Mutating a nanobody against a bacterial YlxR protein

The starting design was a nanobody (VHH) modelled against the helices and C-terminal tail of its target, a bacterial YlxR domain-containing protein. Nothing here was measured: every structure and every effect on binding is a prediction.

Target sequence: MEPVRTCVGCRTRAPRSSLLRIVARDGALVIDEKAVLPGRGAWVHDTDRCVSTALQRRAFGRALRVATPLDTAALDARTTRESLQRNG

Starting nanobody: QVQLVESGGGLVQAGGSLRLSCAASGYTDSIHATGWFRQAPGKEREGVAAMILSTDTELYADSVKGRFTISRDKGKNTVYLQMDSLKPEDTATYYCAAILKGSESYKFSHWGQGTQVTVSS

Modelled complex:
Amino acid sequence: MEPVRTCVGCRTRAPRSSLLRIVARDGALVIDEKAVLPGRGAWVHDTDRCVSTALQRRAFGRALRVATPLDTAALDARTTRESLQRNG
Amino acid sequence: QVQLVESGGGLVQAGGSLRLSCAASGYTDSIHATGWFRQAPGKEREGVAAMILSTDTELYADSVKGRFTISRDKGKNTVYLQMDSLKPEDTATYYCAAILKGSESYKFSHWGQGTQVTVSS
């Protein structure tokens, strides 16, 4: 049986392999593309909607158990780059 | 409401330079990112460059890296696209566009009317 995780954006359960793993490092969100970095992870569908919703709701800090604000620049850049590549 | 107006287009010889301006007005504090797109006749619109305004993060399409530079003037609510080493294949209508803060999908939702750039060989 494949492990499932809850997407922090849409709050639905999905196979772990269908989700993007995010970790906190040095006060910043880090995208763990291969799901190999140590520590607690937060999981999100790799879609603009789910990532945007999680950022807007500040869901990553809650899921990662981090009380201080986290730098979201890596995810902001990822979503903006994808919008640029998809013609808006 | 946010409005965007492009300027600075024109006719230039291959190898030359142009600087495009995107002037924003209205609720400009609502802008998360400003981008440049281009569309040549008979082709699909393509993304060229973007800037995330809170961090001045610069993003570029591979086809323009090293030749184009995006920048901004915070005091004038204006984003620039410096285009150097221009090639005939850069010929297109160039559009400025914006992603607004709080956007559910991070889509470029507000667009200018476009400015023509023509690069002669």

Residues are numbered sequentially along each chain, not by an antibody scheme, and all mutations are in the binder. The binder's H32 in CDR1 rested on target D76, while A50, I52 and L59 in CDR2 lay along the helix running through target D76, T80 and L84. In CDR3, E104 paired with target R49, Y106 reached between target S52 and T79, and F108 leaned on target S83 and G88. Framework residues F37, R45, G47 and W111 held the target's tail at N87 and G88.

Round 1 tried S105E+F108L, and computed binding fell sharply. S105 had only grazed the target, whereas the F108 ring had covered target S83 and G88. The variant could not be placed reliably. Losing the ring or putting a negative charge near target D48 could each have been responsible.

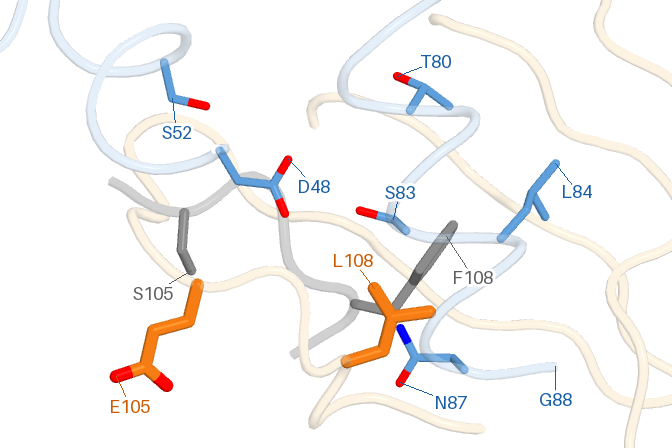
S105E+F108L near target D48, S52, S83 and G88, with old side chains in gray, new ones in orange and target residues in blue. These views use one predicted model apiece and draw its polar contacts as dashes; only those that persist from model to model count as bonds in the text.

Round 2 made S105T, which left predicted binding about the same. Threonine skimmed target D48 and S52 much as serine had, and binder E104 lost its backbone hydrogen bond to target S52 at no evident cost. The starting design remained the current lead.

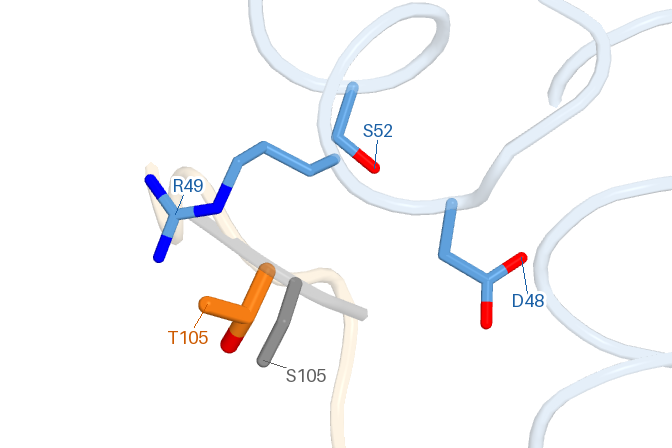
S105T beside target D48, R49 and S52.

In round 3, H32F+E104P was predicted to boost binding and became the current lead. Phenylalanine lay against target D76 as histidine had. Proline gave up the salt bridge to target R49 but kept the backbone hydrogen bond to target S52. Elsewhere, binder F108 reached target L84, and binder G47 lost its backbone bond to target N87. A stiffer CDR3 or a larger ring in CDR1 may have helped, but neither mutation was tested alone.

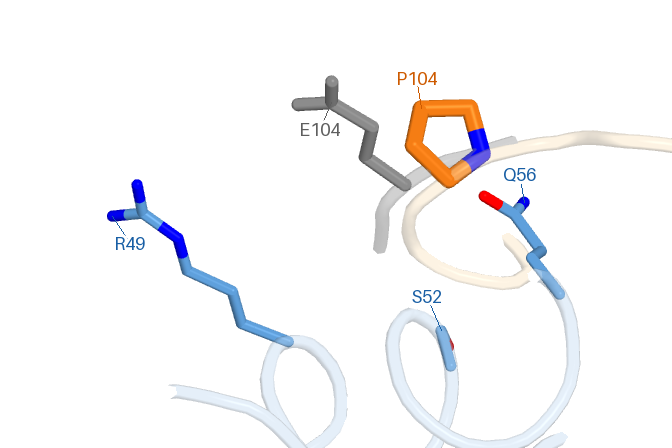
E104P with target R49, S52 and Q56.

Round 4 introduced I52T, which the calculation disfavored. The binder's isoleucine had spanned target D76, A77 and T80, and the smaller, more polar threonine let go of A77. Binder Y106 also lost its hydrogen bond to target D76. A new contact between binder T55 and target A73 apparently did not make up for the poorer fit.

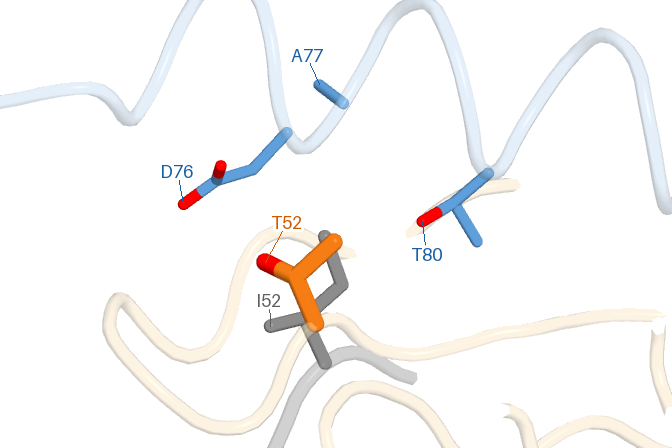
I52T facing target D76, A77 and T80.

With S105N+K107S in round 5, computed binding hardly moved, and neither mutation was kept. Asparagine made more contact than serine, meeting target R49 and forming a backbone hydrogen bond to target S52. Binder position 107 only brushed target S83 and G88 with either side chain. Extra contacts did not amount to a better design here.

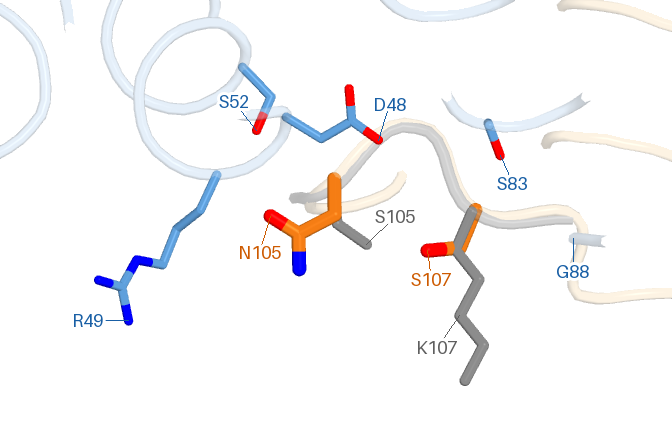
S105N+K107S among target D48, R49, S52, S83 and G88.

Round 6 tested I52N and gave a far poorer predicted binder. No dependable arrangement of the complex emerged. Asparagine is close to isoleucine in size but polar, which suggests that the patch formed by target D76, A77 and T80 is better covered by hydrocarbon.

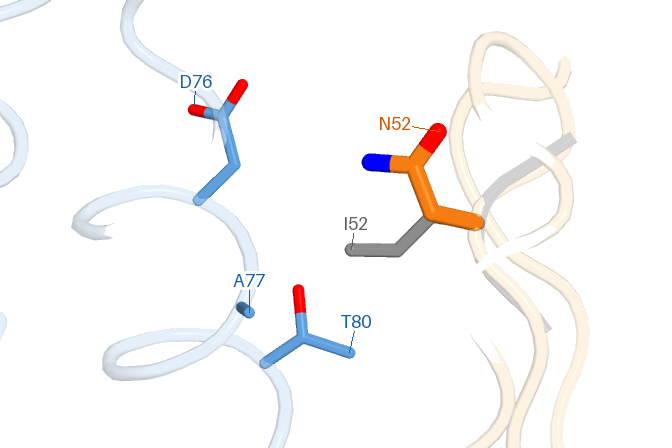
I52N laid onto the earlier design's pose, with target D76, A77 and T80.

Round 7 combined F32Y+T57V, and computed binding went down. Tyrosine stayed against target D76 and added a hydrogen bond to it, while valine, like threonine before it, scarcely reached target A77. Binder G47 even regained its bond to target N87. The contacts do not explain the decline.

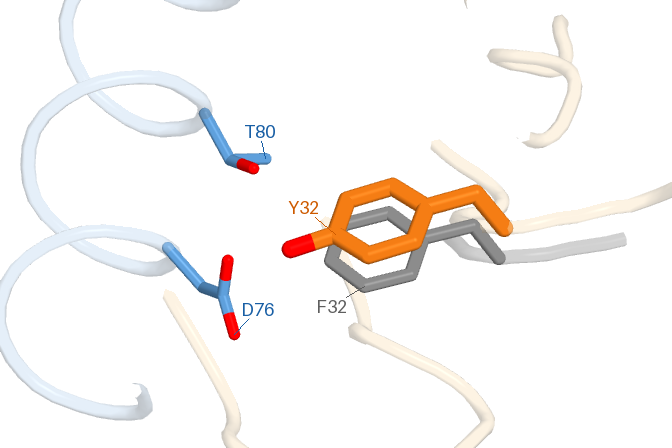
F32Y next to target D76 and T80.

The round 8 pair, F32L+S105T, was predicted to diminish binding. Leucine still met target D76, and position 105 stayed on the fringe. Binder F108 lost target L84, although binder G47 and I99 gained contacts. Since S105T alone had been neutral in the starting design, the loss of the flat ring at position 32 is the likelier cause.

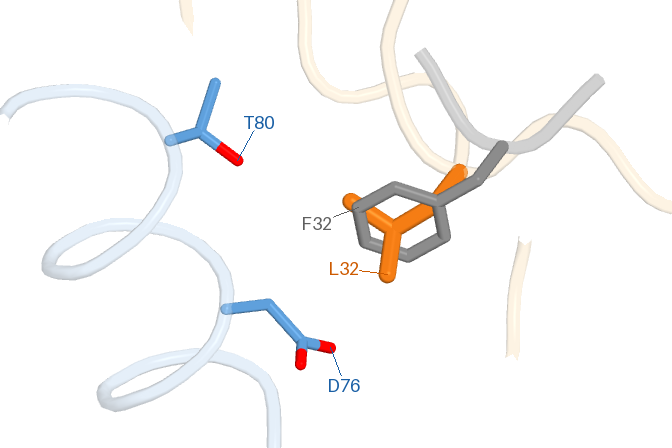
F32L next to target D76 and T80.

Round 9 brought S103P+P104V, which the calculation neither favored nor disfavored, so the current lead stood. The backbone hydrogen bond from position 103 to target Q56 gave way to simple packing by proline. Valine at 104 lost the backbone bond to target S52 and made only glancing contact. Moving the proline along by one residue may have preserved the loop's stiffness.

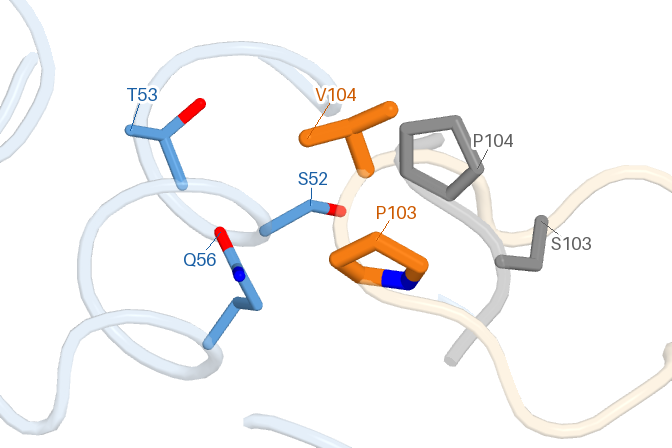
S103P+P104V beside target S52, T53 and Q56.

In round 10, I52F+K107P sent computed binding far down. The model found no trustworthy placement for the nanobody. Phenylalanine may be too bulky where isoleucine had fitted against target D76, A77 and T80. Alternatively, although K107 had hardly engaged the target, a proline there could distort the backbone between binder Y106 and F108.

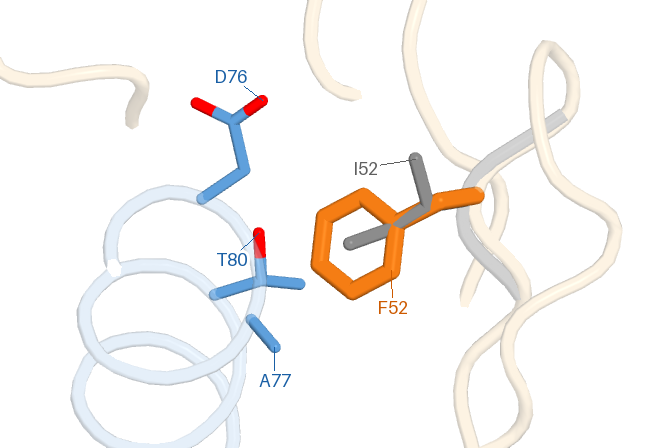
I52F superimposed on the earlier design's pose, with target D76, A77 and T80.

Round 11 made I52K, which was strongly disfavored by the calculation. Lysine might look like a natural partner for target D76, but the complex was too uncertain to show any pairing. Isoleucine had also covered target A77 and T80, and burying a charge against their methyl groups would probably be costly.

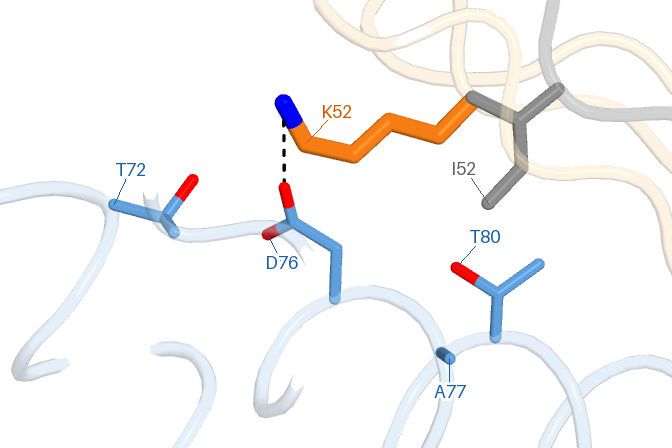
I52K with target T72, D76, A77 and T80.

Round 12 tried S105T+Y106R, a better predicted binder that took over as the current lead. Tyrosine had rested on target S52, L55 and T79 and hydrogen-bonded to D76. Arginine gave up the S52 and L55 packing but formed a salt bridge with target D76, added a hydrogen bond to T79 and kept the backbone bond to S83. Binder G47 recovered its bond to target N87, while binder P104 lost its bond to target S52. Threonine remained peripheral and had been neutral earlier, so the gain probably came from arginine, whose long side chain can carry a positive charge to the aspartate.

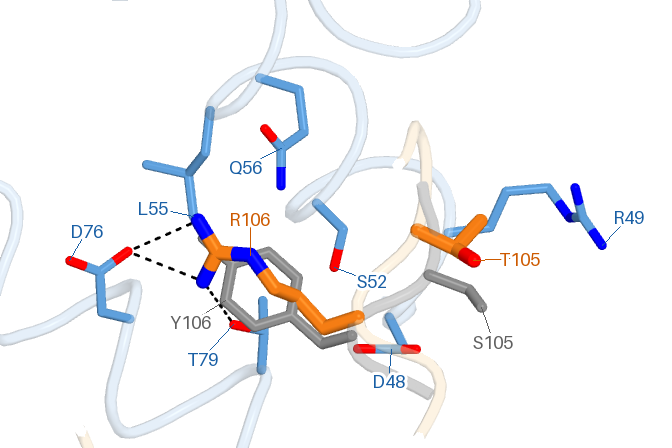
S105T+Y106R among target R49, S52, L55, D76 and T79.

For I99E+F108I in round 13, predicted binding dropped steeply. Binder I99 had sat just within reach of target T80, and F108 against target S83 and G88, but the variant had no reliable binding mode to compare. A partly buried glutamate, the missing aromatic ring or both could account for the loss.

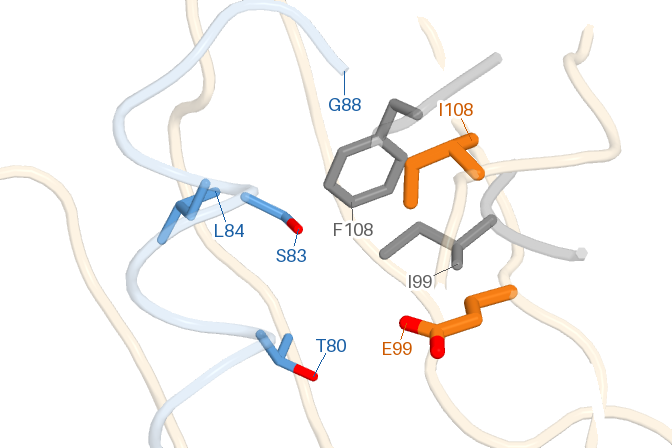
I99E+F108I near target T80, S83, L84 and G88.

Round 14 introduced S103T, and computed binding went up, making this the current lead. Serine's backbone hydrogen bond to target Q56 disappeared, leaving threonine only a faint touch there, but binder T105 now settled against target R49. The benefit may have been indirect, with the branched side chain nudging the loop into a better shape.

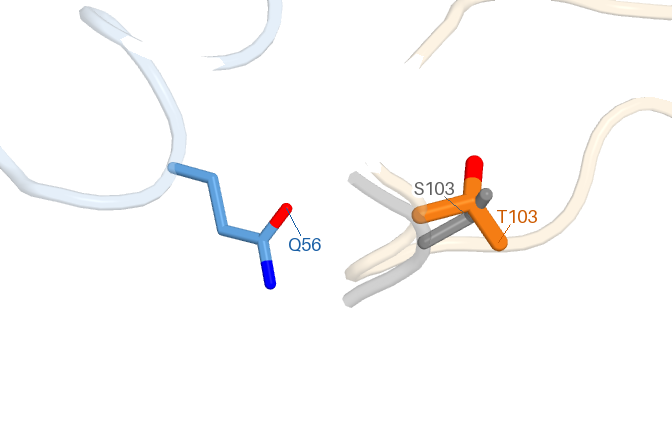
S103T beside target Q56.

Round 15 paired L59R+F108A, which was predicted to diminish binding greatly. The nanobody no longer had a well-defined position. Leucine had lain on target T80 and R81, so arginine would bring like charges together, while alanine removed the ring that had met target S83 and G88. Either change might have done the damage.

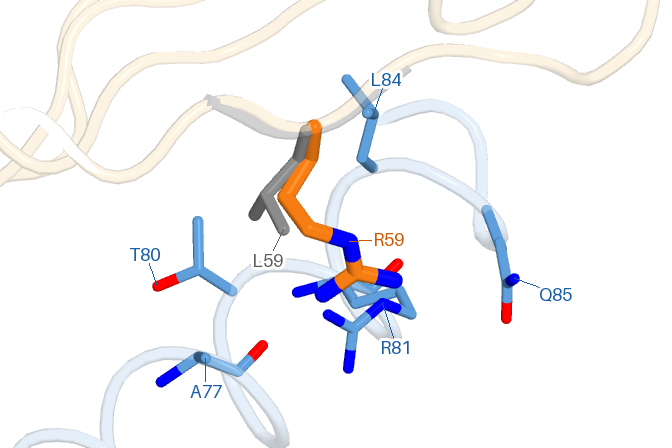
L59R laid onto the earlier design's pose, with target A77, T80, R81, L84 and Q85.

In round 16, P104T made no clear difference to computed binding and was not carried forward. Threonine made firmer contact with target T53 than proline had, but binder G102 lost its backbone bond to target Q56 and binder T105 slipped off target D48. The gain and losses may have cancelled.

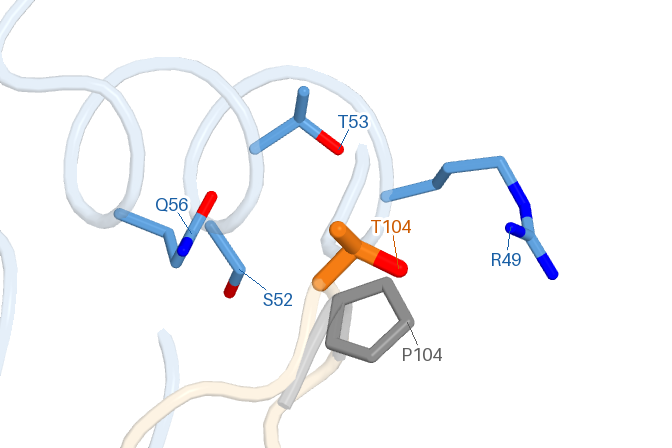
P104T with target R49, S52, T53 and Q56.

Round 17 tested I52A+P104A, and the calculation disfavored it heavily. Alanine at binder position 52 fell almost out of reach of target D76 and T80 and lost A77. A104 picked up target R49, but binder T105 left target D48 and R49, and binder R106 lost a backbone bond to D48. New contacts, including a hydrogen bond from binder S54 to target D76, did not compensate. Earlier rounds point to the missing isoleucine, though this pair cannot establish that.

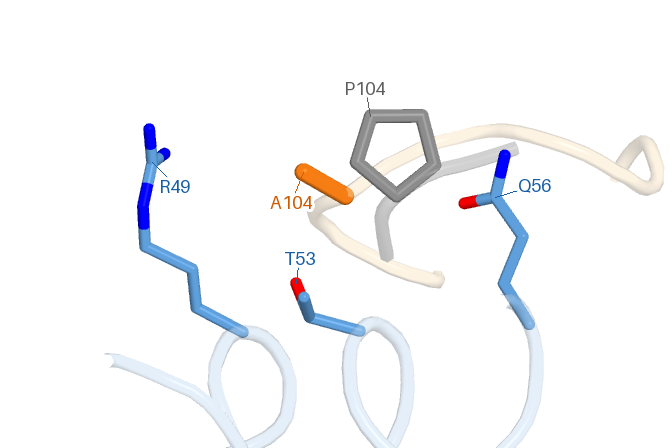
P104A with target R49, T53 and Q56.

With A50P+I99L, round 18 produced a much poorer predicted binder. Alanine had sat against target L84, and I99 had lightly touched target T80 and S83. The new complex could not be modelled with confidence. Proline may have disrupted the strand leading into CDR2, but an effect of the reshaped side chain at 99 cannot be excluded.

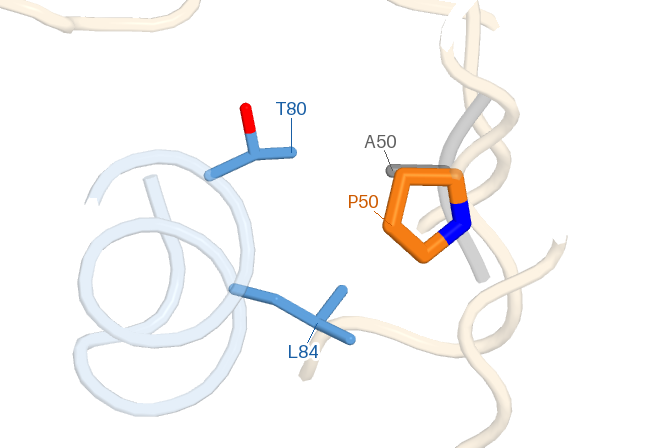
A50P facing target T80 and L84.

Round 19 made G102R+T103F, and computed binding went down by a wide margin. Glycine's backbone hydrogen bond to target Q56 was lost, arginine merely grazed that residue, and phenylalanine found no lasting contact. Binder T105 also lost target D48, and binder R106 its hydrogen bond to target T79. The loop may need a turn that glycine makes easily, or may not accommodate such large side chains.

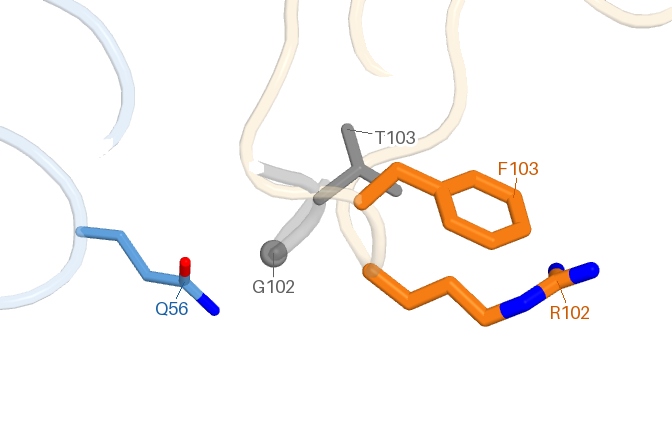
G102R+T103F beside target Q56.

The best design overall was the one from round 14, carrying H32F+S103T+E104P+S105T+Y106R. It was a far better predicted binder than the start, and its interface was modelled with confidence.

Final nanobody: QVQLVESGGGLVQAGGSLRLSCAASGYTDSIFATGWFRQAPGKEREGVAAMILSTDTELYADSVKGRFTISRDKGKNTVYLQMDSLKPEDTATYYCAAILKGTPTRKFSHWGQGTQVTVSS

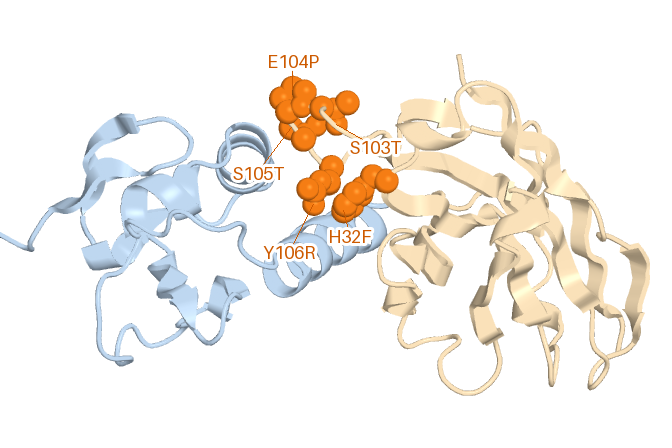
The whole final complex, with the target in pale blue, the binder in pale orange and side chains that differ from the start as orange spheres.

Against this target, the predictions favor a binder that covers the helix from target D76 to L84 with well-fitted nonpolar side chains: phenylalanine at binder position 32, alanine at 50, isoleucine at 52 and leucine at 59. The evidence is clearest for I52, where every variant with a replacement fared worse. They also favor arginine at 106, reaching target D76 and T79, and a ring at 108 beside target S83 and G88. Binder F37, R45, G47 and W111 held the target's tail in both the first and final models, but were never varied.

In the middle of CDR3, the predictions favor threonine at 103 and keeping glycine at 102, whose backbone bonded to target Q56. Positions 104 and 105 accepted several small side chains, and a salt bridge to target R49 was dispensable. The clearest thing to avoid is a polar or charged residue at binder position 52. On the weaker evidence of paired mutations, the predictions also argue against shrinking or enlarging that residue, replacing F32 with tyrosine or leucine, removing the ring at 108, or adding proline at 50 or 107, charge at 59 or 99, or bulk at 102 and 103.